Mutating a minibinder against a Comamonadaceae DUF6883 domain-containing protein

The target is a DUF6883 domain-containing protein from Comamonadaceae.

Target sequence: MKPAPLPKERHIEKSKLVEYLLHPVNSRGKLGHFSRYGFNQGNWEALRDSLLRHAQENLVSAVVASQYGTKYIVTGALNTPSGRKPSPVVTAVWQQDTGETGVRFITAYPT

Starting binder: MEEEQELKVTIQYGNKTLTFYFRITPSGGRPRLRLYRAEGPNIPRRDRREVRRILREVLYFALAED

Here is the predicted structure of the unmutated complex.
Amino acid sequence: MKPAPLPKERHIEKSKLVEYLLHPVNSRGKLGHFSRYGFNQGNWEALRDSLLRHAQENLVSAVVASQYGTKYIVTGALNTPSGRKPSPVVTAVWQQDTGETGVRFITAYPT
Amino acid sequence: MEEEQELKVTIQYGNKTLTFYFRITPSGGRPRLRLYRAEGPNIPRRDRREVRRILREVLYFALAED
Repeated sequence: MKPAPLPKERHIEKSKLVEYLLHPVNSRGKLGHFSRYGFNQGNWEALRDSLLRHAQENLVSAVVASQYGTKYIVTGALNTPSGRKPSPVVTAVWQQDTGETGVRFITAYPT
Repeated sequence: MEEEQELKVTIQYGNKTLTFYFRITPSGGRPRLRLYRAEGPNIPRRDRREVRRILREVLYFALAED
């Protein structure tokens, strides 16, 4: 049986982008990847929009279910401001907490 | 008191769906994972290393949630 599809109600906290993925220290190197493709703290909305589009256009590659909720893992091409080709392949992790219908963004990393 | 926890990991690898079931046991600092059931079609021997890599990565994010 294929993994369950990603829930359609999707939320990305600004802090996950500005204070984590696009942060010079907290990103643990992920900033280098995203900045190469044109993302920075100043255009964090572009990364938000690209990640939401990524979730809409790509299939769930893995699902991890537990009593605390479900993590959905989505892998595929990420649309970027740079226009570099080929588009980078990114793996994004989303969390659906037990009892919730939607998912919240956790992290993303280059594949 | 709930002492037993379970983790169900479903991975899409090519056209194949692989499901792995783990029991999670508290062990002081880091939880222990024990695979007790696996489901899905056989995979070629050359692909097993890649599947193990994917599974380890998926488990890393599942256990590292904030």

All structures and binding changes described here are computational predictions, not experimental observations.

The first candidate is Q5K/T17N. Q5, on the binder's first strand, lies against target Y68 and hydrogen bonds to it, while T17, on the second strand, touches target M1 and K2. Predicted binding worsens, so the starting design remains the incumbent. K5 keeps the Y68 bond and reaches target Q67. N17 bonds to the backbone of target M1 but lets go of K2, and binder Q12 loses its packing against target S61. The new bond may not repay the lost packing.

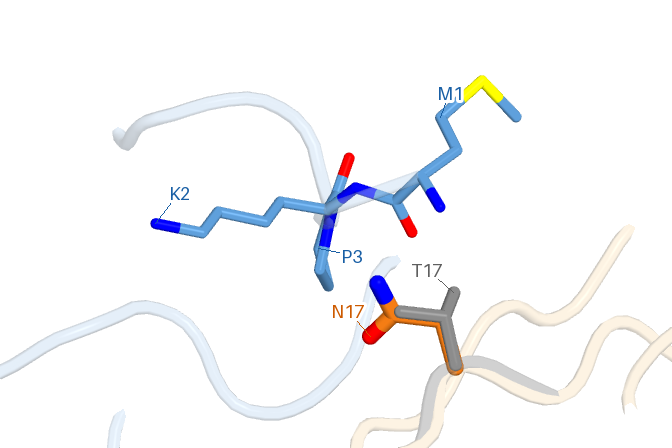
T17N beside target M1, K2 and P3, with the old side chain in gray, the new one in orange and target residues in blue. Each close-up shows one of several predicted models, with close polar atoms joined by dashes; the text counts only contacts that most of the models share.

Q5L/V58I changes the same partner of target Y68, along with V58 in the binder's helix, which rests against target A62 and I73. One would expect this variant to bind about as tightly as the incumbent, which stays. L5 touches target Q67 and Y68 without a hydrogen bond, and I58 retains only I73. The bond from position 5 therefore looks dispensable.

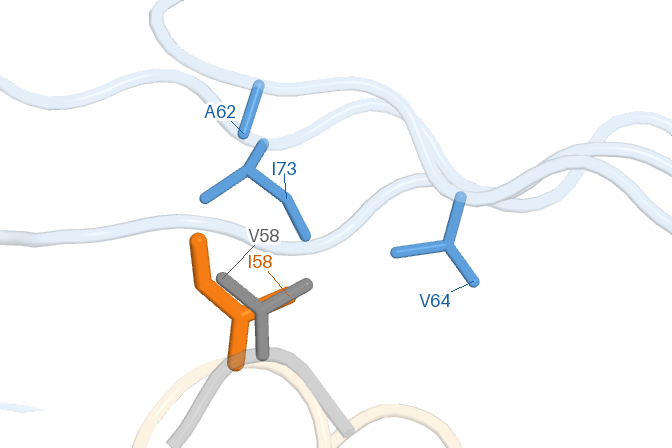
V58I with target A62, V64 and I73.

Next is T10S/T17I. Binder T10, in the first strand, touches target P3 and pairs backbone to backbone with V63, while T17 meets target M1 and K2. The modelled interface is plausibly as stable as before, and neither mutation is kept. S10 holds the backbone bond but loses P3, which I17 adds to the existing contacts at its position. The isoleucine may be making up for the methyl group that serine lacks.

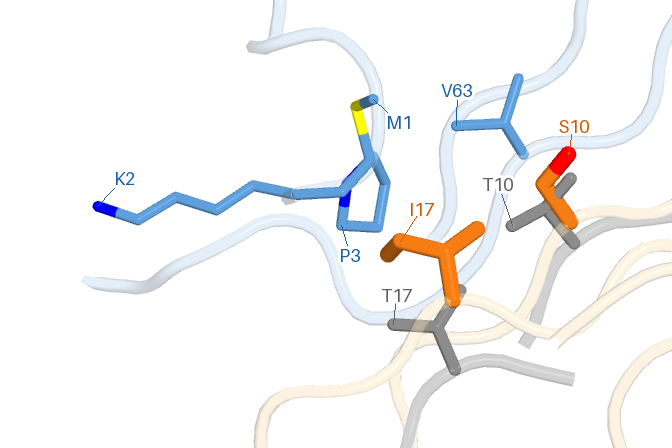
T10S/T17I with target M1, K2, P3 and V63.

A62L/E65Y alters a binder helix alanine that touches target V64 and a loop glutamate with no steady partner. Checked in silico, it looks like a downgrade. L62 reaches target K71 as well as V64, and Y65 finds no lasting contact. Meanwhile binder L7 comes off target V64, and binder V58 comes off target A62. Leucine may crowd its neighbors, although the tyrosine could share the blame.

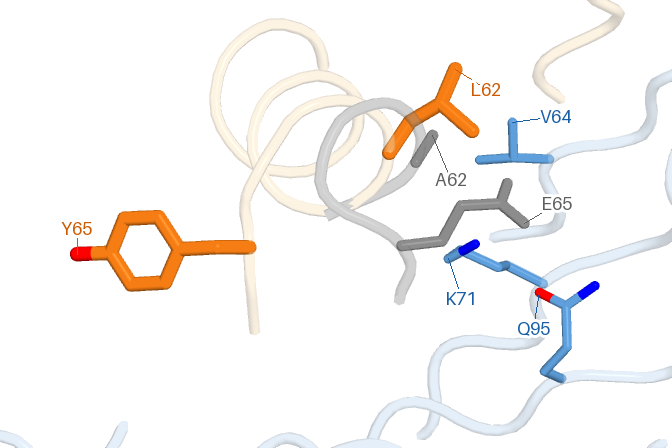
A62L/E65Y with target V64, K71 and Q95.

E57D/A62S changes two binder helix residues: E57, which leans on target Y109 and hydrogen bonds to it, and the alanine against target V64. On this prediction, the pair would make binding much weaker. The binder shifts position. D57 keeps only the hydrogen bond, while S62 touches target Y68 and bonds to K71. Binder L7 and V9 leave target V64, with L7 moving to Q67 and Y68, and the backbone bond to target A65 passes from binder K8 to T10. This suggests that the strand slips out of register, perhaps because a shorter acid and a polar serine anchor the helix poorly.

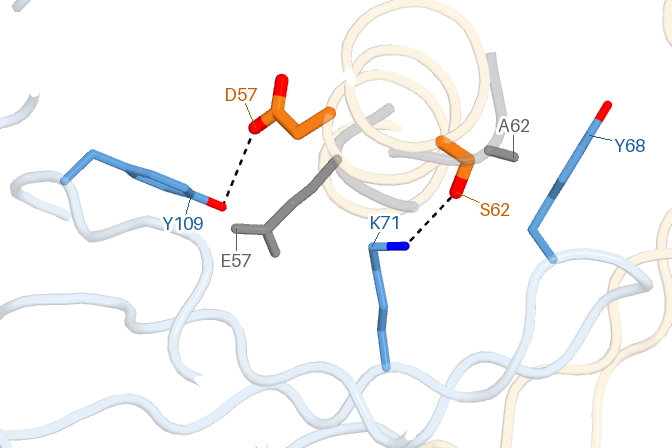
E57D/A62S with target Y68, K71 and Y109, the old binder overlaid on the new pose.

In E2N/E6Y, binder E2 is a loop residue with no consistent target contact, and E6, in the first strand, only grazes target A65, S66 and Q67. Predicted binding holds, and the incumbent stays. N2 is just as unengaged, and Y6 skims the same residues. Both positions probably sit too far toward the margin for these changes to matter.

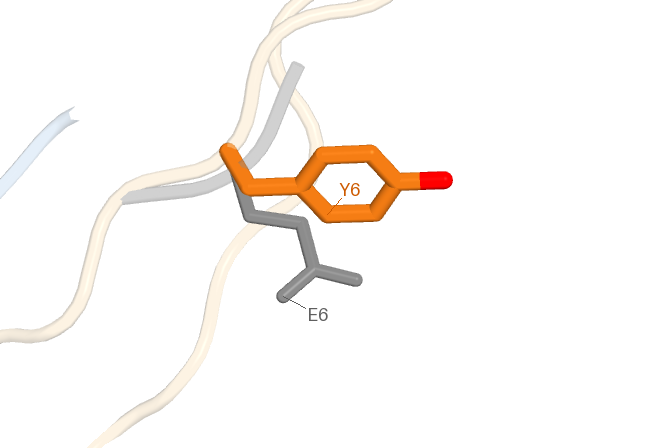
E6Y, with no target residue near enough to draw.

L7F/Q12N falls within the binder's first strand, where L7 touches target V64, and Q12 touches target P3 and S61 while pairing with the S61 backbone. One would expect this candidate to bind more weakly than the incumbent. F7 keeps V64 and adds target S66, and binder K8 gains contact with target A65. However, N12 loses its packing against S61, keeping P3 and the backbone bond, and binder T10 and T17 lose target P3 and K2, respectively. That end of the interface seems to loosen, though either mutation could be responsible.

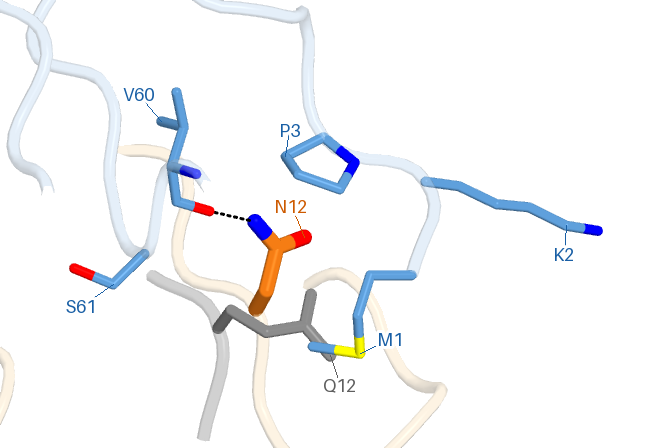
Q12N with target M1, K2, P3, V60 and S61.

F61W/E65R replaces the binder helix phenylalanine lying against target V93, T107 and Y109, plus the unengaged loop glutamate. The computed interface is plausibly as stable as before, so nothing carries forward. W61 covers the same residues and adds a hydrogen bond to Y109, while R65 has no steady partner. The site apparently accepts a larger ring without rewarding it.

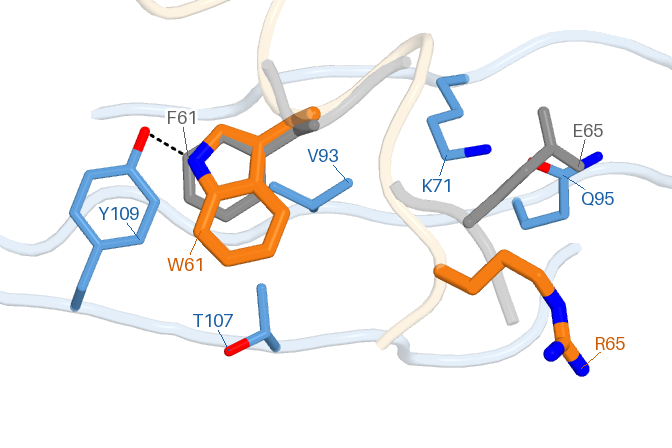
F61W/E65R with target K71, V93, Q95, T107 and Y109.

F61M/E65L again replaces the ring against target V93, T107 and Y109 and the free glutamate. Checked in silico, it looks like an upgrade, and it becomes the incumbent. M61 contacts target I73, T91, V93 and Y109, and L65 settles against target T107. Binder T17 gains a bond to the target M1 backbone, while binder E57 loses its packing against Y109. A flexible methionine and a nonpolar leucine may together cover this largely hydrophobic sheet surface better, but their contributions cannot be separated.

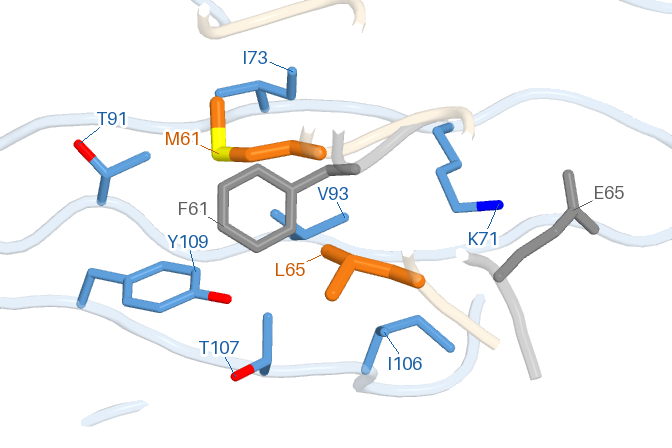
F61M/E65L with target K71, I73, T91, V93, I106, T107 and Y109.

K8Y/L65E changes binder K8, a first-strand residue whose backbone pairs with target A65, and returns the leucine touching target T107 to glutamate. On this prediction, binding would be weaker, so the incumbent stands. Y8 preserves the backbone bond and adds packing against A65, whereas E65 merely brushes target K71. With the strand pairing intact, losing the leucine's nonpolar contact is the likelier cause.

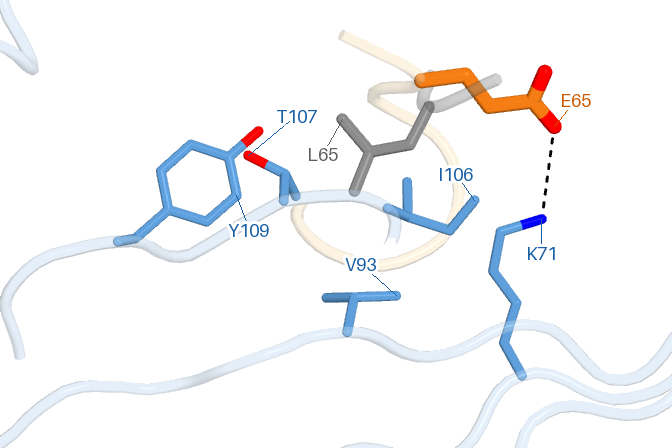
L65E with target K71, V93, I106, T107 and Y109.

In Q12Y/D66Q, binder Q12 starts out against target P3 and S61, with a backbone bond to the latter, and the binder's terminal D66 forms a salt bridge with target R104. Predicted binding improves, and both mutations join the incumbent. Y12 keeps the glutamine's contacts, extends to target A4 and V60, and hydrogen bonds to the A4 backbone. Q66 has no stable partner, and binder Q5, L7 and T10 lose their packing against target Y68, V64 and P3, respectively. The tyrosine's broad ring and added bond plausibly outweigh those losses, though it is not tested alone.

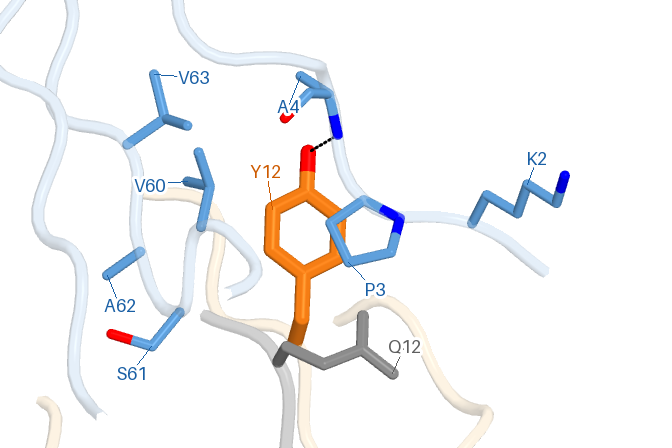
Q12Y with target K2, P3, A4, V60, S61, A62 and V63.

E50D/V58T lies in the binder's helix, where E50 makes no regular target contact and V58 now touches target A62. One would expect this variant to bind about as tightly as the incumbent, and it is set aside. D50 remains uninvolved, T58 touches target I73 instead, and binder E57 loses its bond to target Y109. Threonine is branched like valine and isoleucine, so shape may be what position 58 needs.

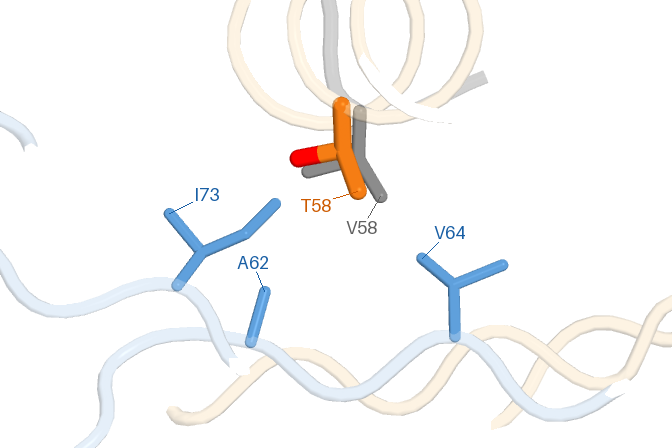
V58T with target A62, V64 and I73.

K8I/M61T mutates the backbone partner of target A65 and the helix methionine, which in this incumbent touches target I73 and Y109. The modelled interface is plausibly as stable as before, leaving the incumbent in place. I8 keeps the backbone bond, as tyrosine does there. T61 exchanges packing for a hydrogen bond to Y109, and binder L7 regains target V64. These gains may offset the smaller side chain.

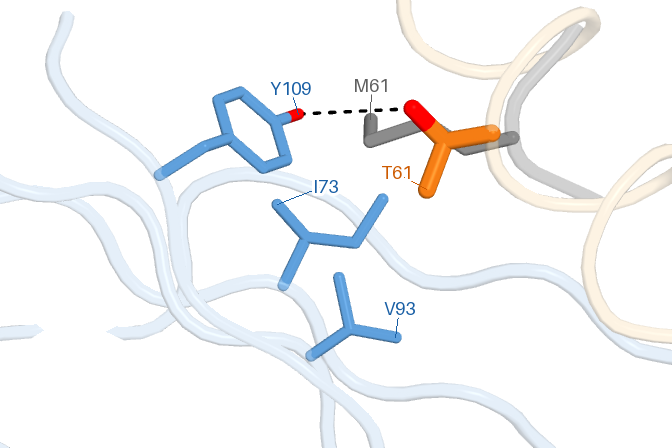
M61T with target I73, V93 and Y109.

L7E/M61Q replaces binder L7, now only in glancing contact with target V64, A65 and S66, and the methionine against target I73 and Y109. Checked in silico, it looks like a major downgrade. E7 lies against target S66, Q61 keeps only Y109, and binder E57 loses its bond to that tyrosine. Since position 61 can accept polar threonine, a charge near the nonpolar target V64 is the stronger suspect, but glutamine may contribute.

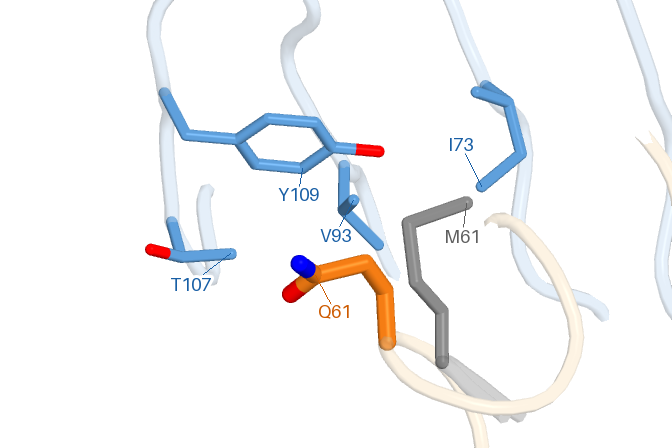
M61Q with target I73, V93, T107 and Y109.

L7I/V9W changes that same lightly engaged leucine and its strand neighbor V9, which sits against target V64. On this prediction, the pair would make binding much weaker, and the incumbent stays. The binder cannot be placed reliably on the target, so no new contacts are available to explain the result. Tryptophan may be too bulky for the valine's place, although an effect of isoleucine cannot be excluded.

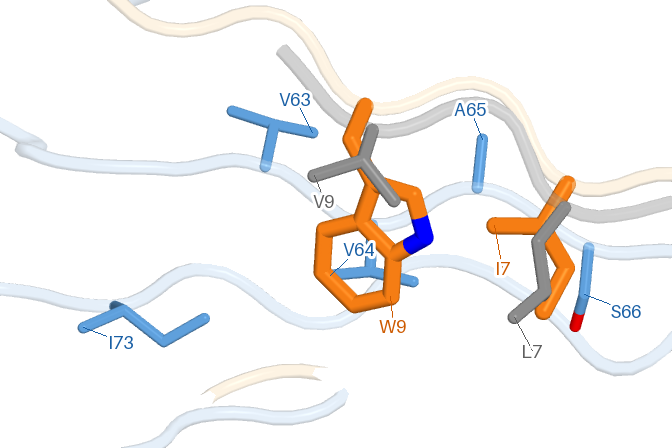
L7I/V9W overlaid on the earlier design's pose, with target V63, V64, A65, S66 and I73.

E6R/M61R replaces the binder glutamate that skims target A65 and S66 and the methionine touching target I73 and Y109. Predicted binding holds, and neither mutation is adopted. R6 stays peripheral, and R61 touches only Y109. Arginine's long aliphatic stem may partly substitute for methionine, and losing I73 here does not appear costly in itself.

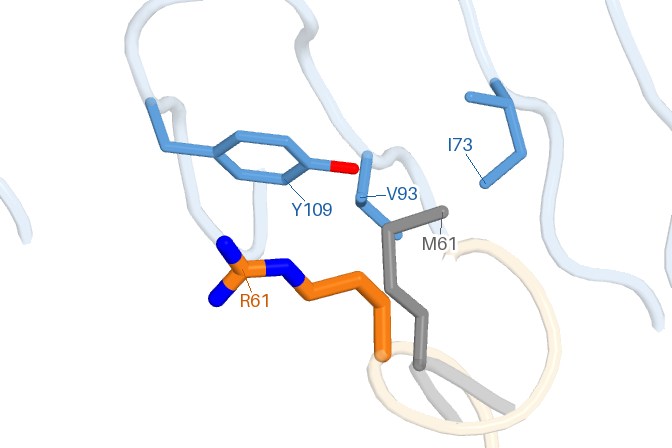
M61R with target I73, V93 and Y109.

N15E/A62V changes a binder loop asparagine that brushes target M1 and the helix alanine against target V64. One would expect binding about as tight as the incumbent's, so the pair is not kept. Both new residues retain the old contacts, while binder L65 trades target V93 for K71. Valine may be small and nonpolar enough to fit a site that seems less suited to leucine or serine.

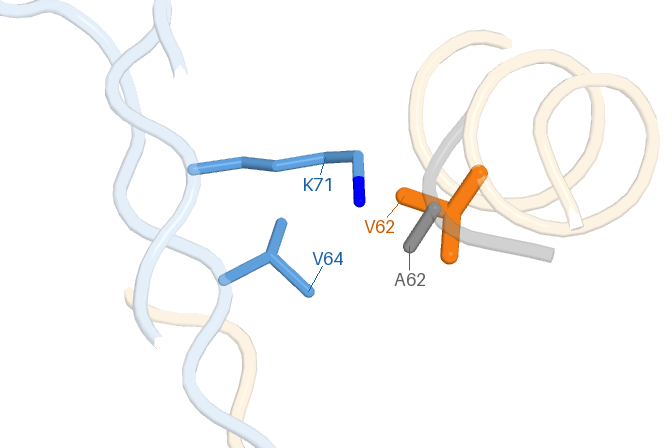
A62V with target V64 and K71.

The best design overall carries Q12Y/F61M/E65L/D66Q. It is predicted to bind better than the starting design, with a confidently modelled interface.

Final binder: MEEEQELKVTIYYGNKTLTFYFRITPSGGRPRLRLYRAEGPNIPRRDRREVRRILREVLYMALALQ

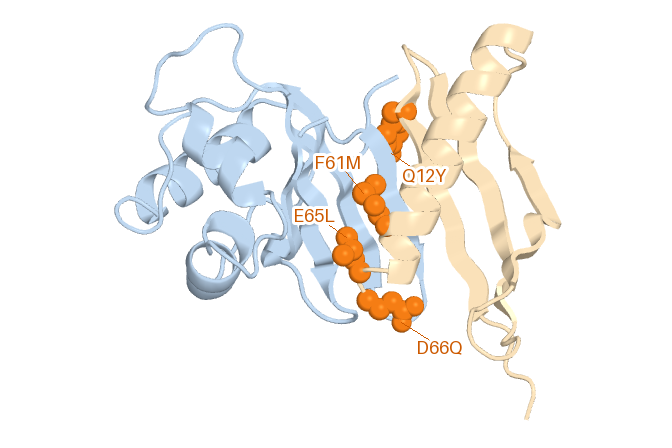
The whole final complex, with the target in pale blue, the binder in pale orange and side chains that differ from the start as orange spheres.

The predictions favor a binder whose first strand pairs with the target's, through backbone bonds from binder positions 8, 10 and 12 to target A65, V63 and S61. Side chains at 8 and 10 have some freedom, while position 12 appears best served by tyrosine, which spans target P3, A4, V60 and S61 and bonds to the A4 backbone. Around target V64, the favored binder residues are nonpolar and modest in size: leucine at 7, valine at 9, and alanine or valine at 62.

Along the binder's helix and the loop after it, the predictions favor methionine at 61 together with leucine at 65, which in the final design touches target V93 and I106 and makes a backbone hydrogen bond with K71. Position 61 also tolerates tryptophan, threonine and arginine, all touching target Y109, and position 58 accepts valine, isoleucine or threonine. Binder E57 bonds to Y109, though that bond can be lost without a clear penalty.

The changes to avoid are those that bring bulk, charge or polarity to binder positions 7, 9 and 62, and probably shortening 12 or 57 or restoring glutamate at 65. Because every candidate changes a pair of residues, each of these single-position preferences remains an inference.